Sequence changes in a nanobody designed against a Hahella Suppressor of fused domain protein

The target is a Suppressor of fused domain protein from an unclassified Hahella.

Target sequence: MLGDDERRLVNDIRRTVILHDYISHWGQPISRTLCSNKKSQVDVEVYEFSSKEDGVYRLATIGISGQVLEGGGLANWEFLLSLPAEWEKEETSEVVNYLLDIMAYSLRPDVEVKVGNTIPETSLAPASWTTKAVLFDEPRGEPEEMSSFKVGHQVVDLIWLVPITEKERQLIKNSGIEEFDKWEAHSDNSLIDVKRMSIF

Starting nanobody, numbered sequentially along its chain: QVQLVESGGGLVQAGGSLRLSCAASGFTFSIDNAAWYRQAPGKEREWVAAIFSDSGSTKYADSVKGRFTISRDNAKNTVYLQMNSLKPEDTAVYYCYVYYRREYWGQGTQVTVSA

This is the structural model for those sequences.
């Protein structure tokens, strides 16, 4: 059984490794929000990264990995949310809170976070978004080495939260992710546009 | 108008079996992930089992693993909990749970396991 000091050290190391990788690829964060939970063994941080180099505003978590799951084991993922540049300055608290709300939901024992899985349409999404469901995906468009982090014996996945419509989610459920990818390839819409209509 | 209706509870002797059902009615969306929770008198509600529609996998609390089986019939919007080798400590009100836009809970079905 790890003591509190040992657990804190392991968590600090994991945080440092992941943060280093974020900074190496996205530069210095422009903001950090700390979310402390008295029952949690690991604080969760949301880092925000500037859109100025490629027009993509990024929010990424540190601290989901290492959370103790109901039924045993540790969470082994962090979330990435990518948004158009206009979200960087105007509604940041809303999107940070959304990311934290999705994190809290994803830690429930009746939720499974894996690439290809989905969250059904949810009231957790901002009211102005048309894309209120979520696809868990590989972080496409990011360097391949960003898809996971190796921290000692632990592998931590970076899961891209893709806001999708409920119609798109039903397509994925009924016909598989490859059918969604085919429609997306022919769409004029960007997947990061949270106010977009369904790609089909 | 969305409703979850549990059935199949009752009184059973230790070592016996029961099958719980949860039928969804009054909604126009598919059940996604589904779960069973239970609450014994004087205790907090606890998770029992989950079934994940995206992966087809199941997950169980340690206290029921190997004895309980969750399953789903998506065409009928119905979730089942097969409970075998029942113990007195399994006595509780069992609730089915789904999420779509918000949480939905059934009204519960009583399971009583006599020694």
């Amino acid at each position: 059984m790890l003591g509190d000091d040992e657990r804190r050290l392991v968590n600090d190391i994991r945080r440092t490794v992941i943060l280093h990788d974020y900074i190496s690829h996205w530069g210095q964060p422009i903001s950090r929000t700390l979310c402390s939970n008295k029952k949690s063994q690991v604080d969760v941080e949301v880092y925000e990264f500037s859109s100025k180099e490629d027009g993509v505003y990024r929010l990424a978590t540190i601290g989901i990995s290492g959370q103790v799951l109901e039924g045993g084991g540790l969470a082994n993922w962090e979330f990435l949310l990518s948004l158009p540049a206009e979200w960087e300055k105007e509604e940041t608290s809303e999107v940070v809170n959304y990311l934290l709300d999705i994190m809290a939901y994803s830690l429930r024992p009746d939720v499974e976070v894996k690439v290809g899985n989905t969250i059904p349409e949810t009231s957790l999404a901002p009211a102005s978004w048309t894309t209120k469901a979520v696809l868990f995906d590989e972080p496409r468009g990011e360097p391949e080495e960003m898809s996971s982090f190796k921290v000692g014996h632990q592998v931590v996945d970076l899961i891209w939260l893709v806001p999708i419509t409920e119609k798109e989610r039903q397509l994925i459920k009924n016909s598989g992710i490859e059918e969604f990818d085919k429609w997306e390839a022919h769409s004029d819409n960007s997947l990061i546009d949270v106010k977009r209509m369904s790609i089909f | 108008q969305v409703q979850l209706v549990e059935s199949g509870g009752g009184l059973v002797q230790a070592g016996g079996s029961l099958r719980l059902s949860c039928a969804a009615s009054g909604f126009t969306f598919s059940i996604d992930n589904a779960a069973w929770y239970r609450q014994a008198p004087g205790k907090e509600r606890e998770w029992v089992a989950a079934i994940f529609s995206d992966s087809g996998s199941t997950k169980y609390a340690d206290s029921v693993k190997g004895r309980f089986t969750i399953s789903r019939d998506n065409a009928k919007n119905t979730v089942y909990l097969q409970m075998n080798s029942l113990k007195p400590e399994d006595t509780a009100v069992y609730y089915c749970y789904v999420y779509y836009r918000r949480e939905y809970w059934g009204q519960g079905t009583q399971v009583t396991v006599s020694a």

All structures and the effects of all changes are inferred from computational predictions, not measured.

Round 1. The modeled complex suggests that D32H, in CDR1, tightens binding relative to the starting design. The binder's Asp32 rests against the target's Pro120 and forms a salt bridge with Arg169, whereas His32 keeps only the proline contact. Elsewhere, the binder's Ile31 gains a backbone hydrogen bond to Arg169, both Ile31 and Asp54 meet the target's Lys173, and the binder's Tyr100 loosens its contact with Pro120 and Glu166. The benefit may come from this resettling against the target helix that carries Arg169 and Lys173. D32H is carried forward as the running best.

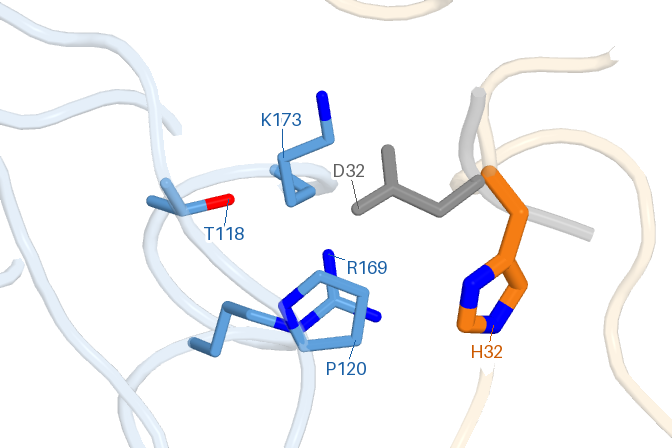
D32H, with the old side chain in gray, the new one in orange, and the target's Thr118, Pro120, Arg169 and Lys173 in blue. Each close-up shows one of several predicted models, with close polar atoms joined by dashes; the discussion ignores those that don't recur across predictions.

Round 2. The R101L form, altered in CDR3, is predicted to perform on a par with the running best. The binder's Arg101 hydrogen-bonds through its backbone to the target's Glu121 and Ser123, and its side chain lies along Glu121 in a salt bridge. Leucine gives up the bridge but preserves the backbone bonds and the packing, which suggests that the positive charge adds little. The change is not kept.

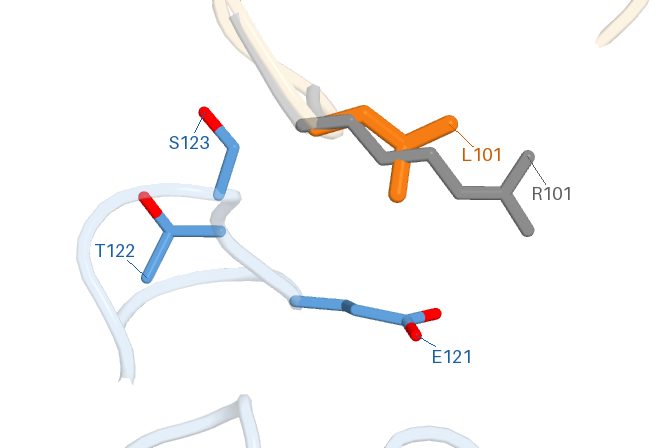
R101L beside the target's Glu121, Thr122 and Ser123.

Round 3. The binder with Y100D, also in CDR3, is a predicted hit comparable to the running best. Tyr100 only grazes the target's Pro120, Glu121 and Glu166, and aspartate brushes the first two, while the neighboring Arg101 loses its packing against Glu121. A ring so weakly engaged probably costs little to remove. The running best stands.

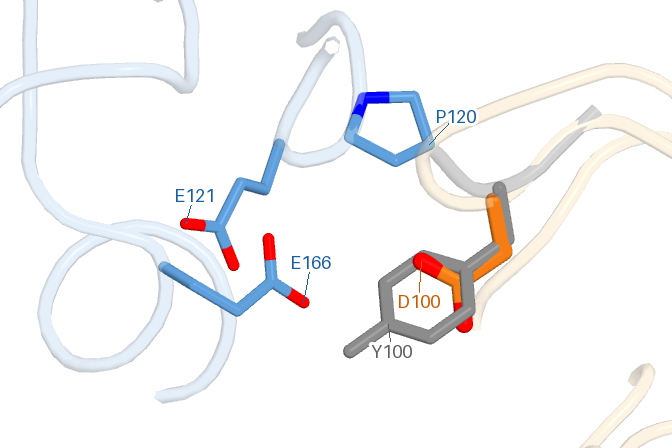
Y100D near the target's Pro120, Glu121 and Glu166.

Round 4. Modeling suggests that D54L, Y99F and Y100K together loosen binding greatly versus the running best. Beforehand, Asp54 in CDR2 sits against the target's Asn117 and forms a salt bridge with Lys173. Tyr99 in CDR3 contacts the target's Tyr105 and Thr122 and hydrogen-bonds to the latter, while Tyr100 is peripheral. The variant cannot be placed reliably on the target, so its contacts are unknown. Leucine cannot form the salt bridge and phenylalanine lacks the hydroxyl, but the loss cannot be assigned to any one change. All three are discarded.

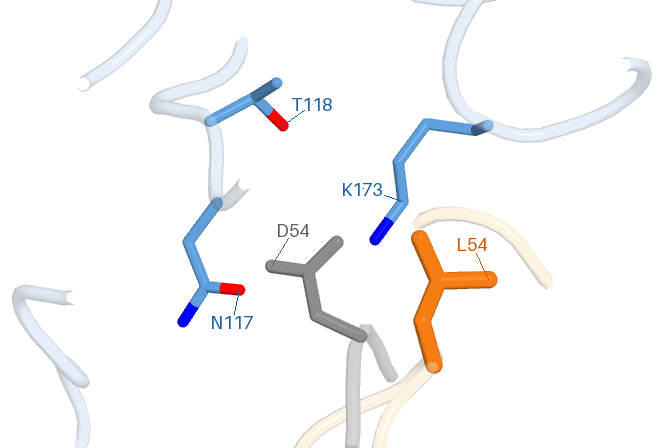
D54L, with the variant laid onto the earlier design's pose, near the target's Asn117, Thr118 and Lys173.

Round 5. Against the target, the Y100F form is expected to do about as well as the running best. Phenylalanine settles against the target's Glu166, replacing the glancing contacts of tyrosine. Neither the hydroxyl nor this closer packing appears to matter much, and the change is not adopted.

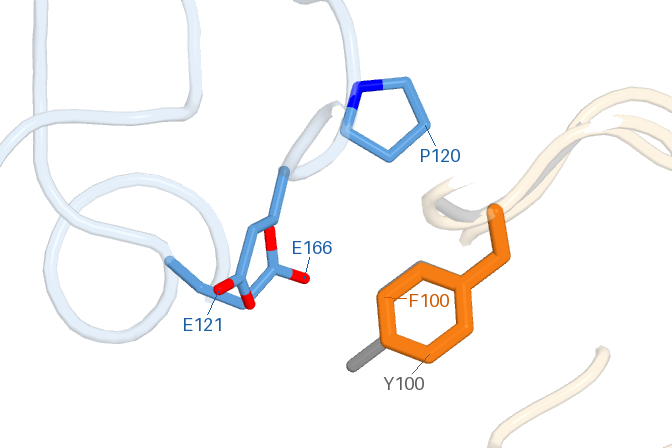
Y100F near the target's Pro120, Glu121 and Glu166.

Round 6. With F52S in CDR2, the binder is a far weaker predicted hit than the running best. Phe52 lies across the target's Asp110, Val111 and Glu112, and the serine variant has no dependable modeled position on the target. The broad ring probably covers this loop in a way that a small polar side chain cannot. Phe52 stays.

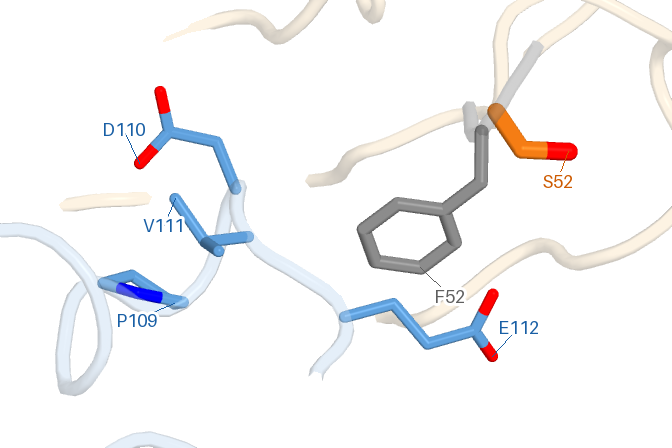
F52S, with the variant laid onto the earlier design's pose, near the target's Pro109, Asp110, Val111 and Glu112.

Round 7. The modeled complex indicates that D54N weakens binding relative to the running best. Asparagine retains the contact with the target's Asn117 and hydrogen-bonds to both Asn117 and Lys173, but the salt bridge from Asp54 to Lys173 is gone. Because the two side chains are nearly the same size, the result points to the negative charge as the useful feature. Asp54 is retained.

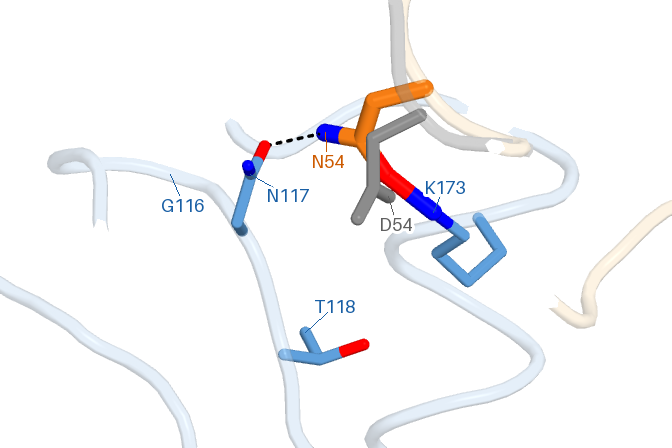
D54N among the target's Gly116, Asn117, Thr118 and Lys173.

Round 8. The S53F form, altered in CDR2, is predicted to perform far worse than the running best. Ser53 hydrogen-bonds to the target's Lys173, whereas phenylalanine only leans against it. The lost bond may contribute, but a large ring could also crowd a spot where Lys173 meets the binder's Ile31 and Asp54. The change is dropped.

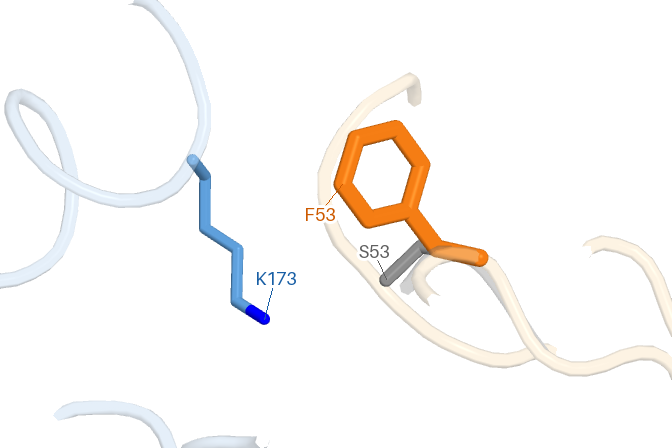
S53F beside the target's Lys173.

Round 9. The binder with S55K, in the same loop, is computed to be a much weaker hit than the running best. Ser55 hydrogen-bonds to the target's Glu112. Lysine might in principle pair with that glutamate, yet it makes no stable contact with the target, and the adjacent Asp54 loses its hold on Asn117 and Lys173, including the salt bridge. The long, positive side chain apparently unsettles this part of CDR2. Ser55 stays.

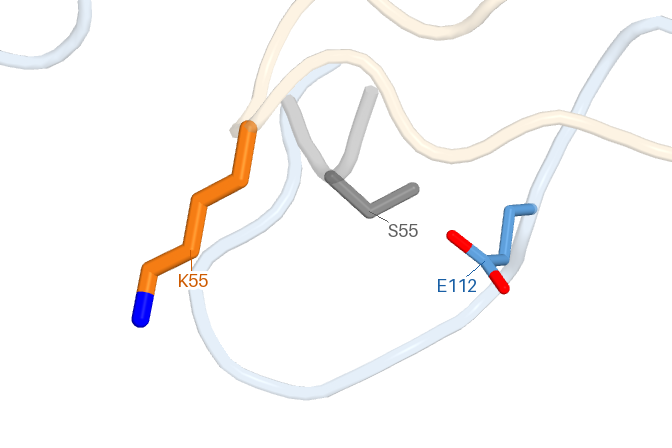
S55K near the target's Glu112.

Round 10. The model suggests that R101Y tightens binding versus the running best. Tyrosine keeps the backbone hydrogen bonds to the target's Glu121 and Ser123 and, like leucine in round 2, gives up the salt bridge. Unlike leucine or arginine, it lies along Thr122 and Ser123 as well as Glu121, so wider coverage of this loop is the likely source of the gain. R101Y joins D32H in the running best.

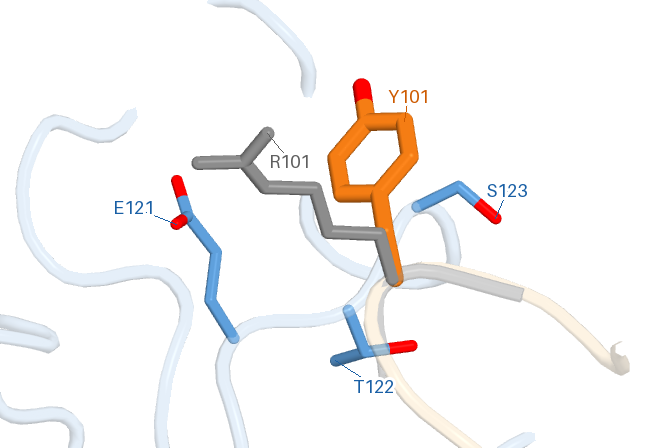
R101Y beside the target's Glu121, Thr122 and Ser123.

Round 11. The Y100D form, now with Tyr101 next door, is predicted to match the running best. In place of tyrosine's faint contacts, aspartate brings a negative charge close to the target's Glu166. Like charges repel, but no clear penalty appears, perhaps because the position lies at the edge of the interface. The change is not kept in this round.

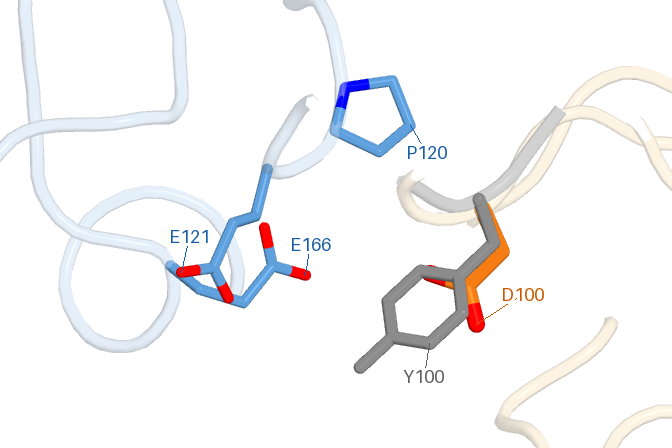
Y100D near the target's Pro120, Glu121 and Glu166.

Round 12. With Y101K, the binder is a weaker predicted hit than the running best. Lysine preserves the backbone bonds and the contact with the target's Glu121, but it loses the ring's packing against Thr122 and Ser123 and forms no salt bridge in return. This supports the inference that surface coverage matters more than charge here. Tyr101 is retained.

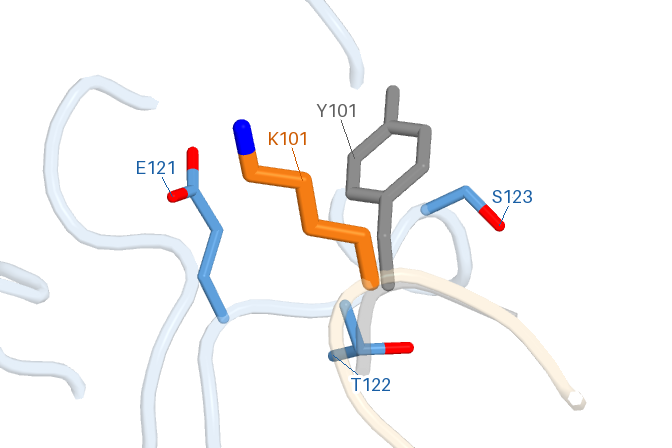
Y101K beside the target's Glu121, Thr122 and Ser123.

Round 13. The modeled complex suggests that I31T, S53A and Y100D together strengthen binding over the running best. In CDR1, Thr31 keeps isoleucine's backbone bond to the target's Arg169 and its contacts with Gln170 and Lys173, and adds hydrogen bonds to Arg169 and Gln170. Ala53 gives up serine's bond to Lys173 and scarcely reaches it, while Asp100 remains peripheral. The binder's Ser57 also gains a hydrogen bond to the target's Glu112, and framework Lys65 gains one to the backbone of the target's Gly71. Threonine's hydroxyl plausibly suits the polar helix face, and Y100D alone is neutral in earlier rounds, but neither I31T nor S53A is tested separately, so the credit remains shared. The tolerance of alanine does suggest that bulk, more than the lost bond, is the problem in round 8. All three changes enter the running best.

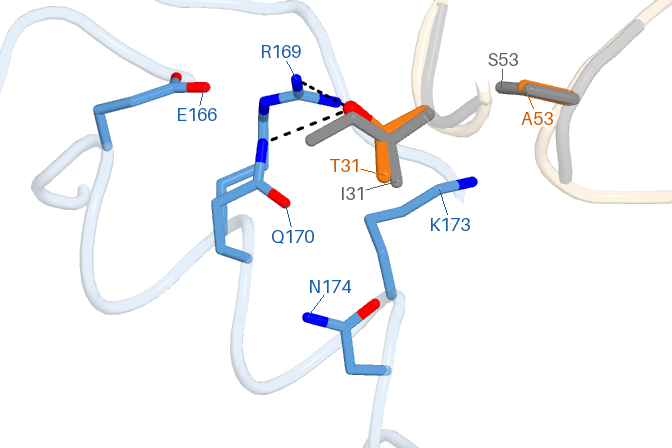
I31T and S53A near the target's Glu166, Arg169, Gln170, Lys173 and Asn174.

Round 14. The D54A form is expected to perform far worse than the running best. In that design, Asp54 contacts the target's Asn117 and Lys173, hydrogen-bonds to the backbone of Thr118 and forms the salt bridge with Lys173. Alanine keeps only a faint touch on Asn117. The binder's Thr31 also loses a hydrogen bond to Arg169 and its contact with Lys173, and Lys59 loses its bond to the backbone of the target's Glu70. Asp54 therefore seems to steady contacts well beyond its own, and it stays.

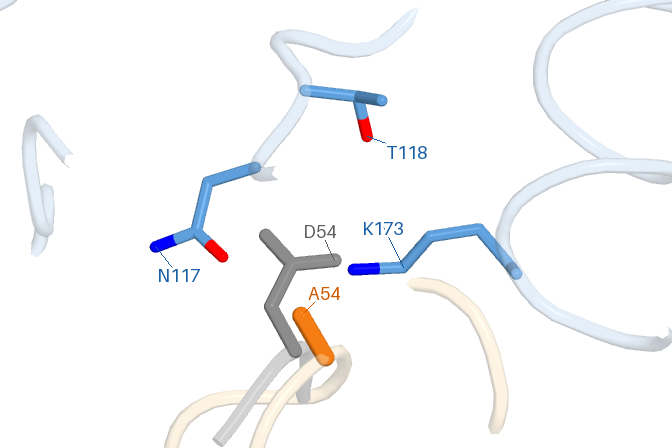
D54A near the target's Asn117, Thr118 and Lys173.

Round 15. The binder with D54N, now in the updated background, is a far weaker predicted hit than the running best. Asparagine hydrogen-bonds to the target's Asn117 and touches Lys173, but lacks both the salt bridge and the bond to Thr118. The binder's Thr31 loses its added hydrogen bonds to Arg169 and Gln170. The penalty exceeds that in round 7, possibly because those bonds also depend on the positioning that aspartate provides. The change is discarded.

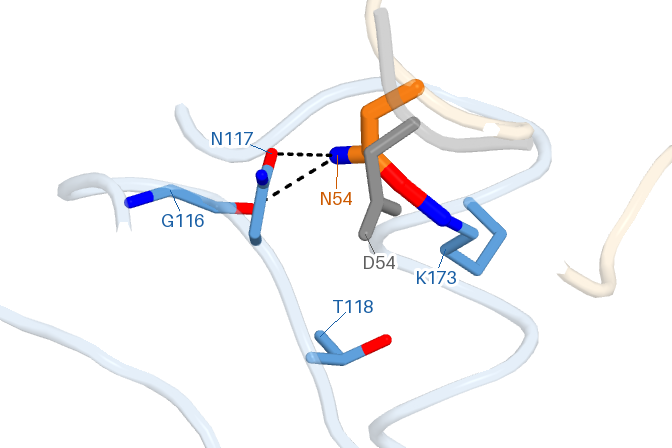
D54N among the target's Gly116, Asn117, Thr118 and Lys173.

The best design overall is that of round 13, carrying I31T, D32H, S53A, Y100D and R101Y. Its interface is modeled with confidence, and it is predicted to bind far better than the starting nanobody.

Final sequence: QVQLVESGGGLVQAGGSLRLSCAASGFTFSTHNAAWYRQAPGKEREWVAAIFADSGSTKYADSVKGRFTISRDNAKNTVYLQMNSLKPEDTAVYYCYVYDYREYWGQGTQVTVSA

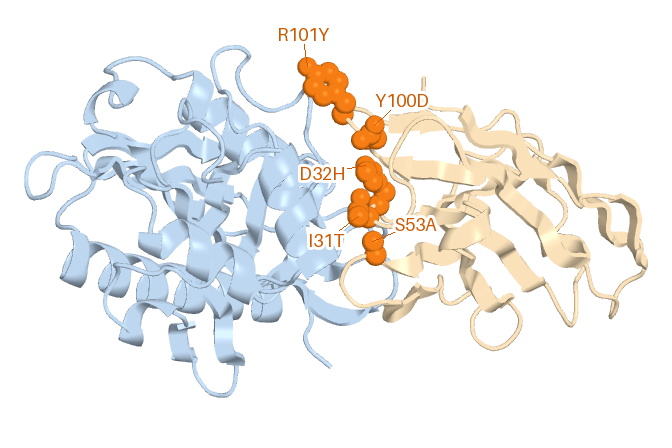
The final complex, with the target in pale blue, the binder in pale orange, and side chains that differ from the start as orange spheres.

For this target, the predictions favor a CDR2 with aspartate at 54 to pair with the target's Lys173, a broad ring at 52 over Asp110 to Glu112, and small residues at 53 and 55, with Ser55 bonding to Glu112. In CDR3, they favor tyrosine at 101, whose backbone bonds to the target's Glu121 and Ser123 while its ring covers that loop. Position 100 accepts tyrosine, phenylalanine or aspartate. In CDR1, they favor histidine over aspartate at 32, against the target's Pro120, and threonine at 31 facing Arg169 and Gln170, although the latter is supported only in combination.

The modeled interface also rests on positions never varied alone. The binder's Asn33, Tyr37, Ala50, Tyr97 and Glu103 gather around the target's Arg108 and Asp110, Trp47 lies against Glu70, Gly71 and Pro109, and Tyr99 meets Tyr105 and Thr122. The predictions argue against neutralizing position 54, shrinking 52 to serine, putting a bulky ring at 53, or placing lysine at 55 or 101. They also caution against treating all salt bridges alike, since those from 32 and 101 appear dispensable, while every variant lacking Asp54 fares worse.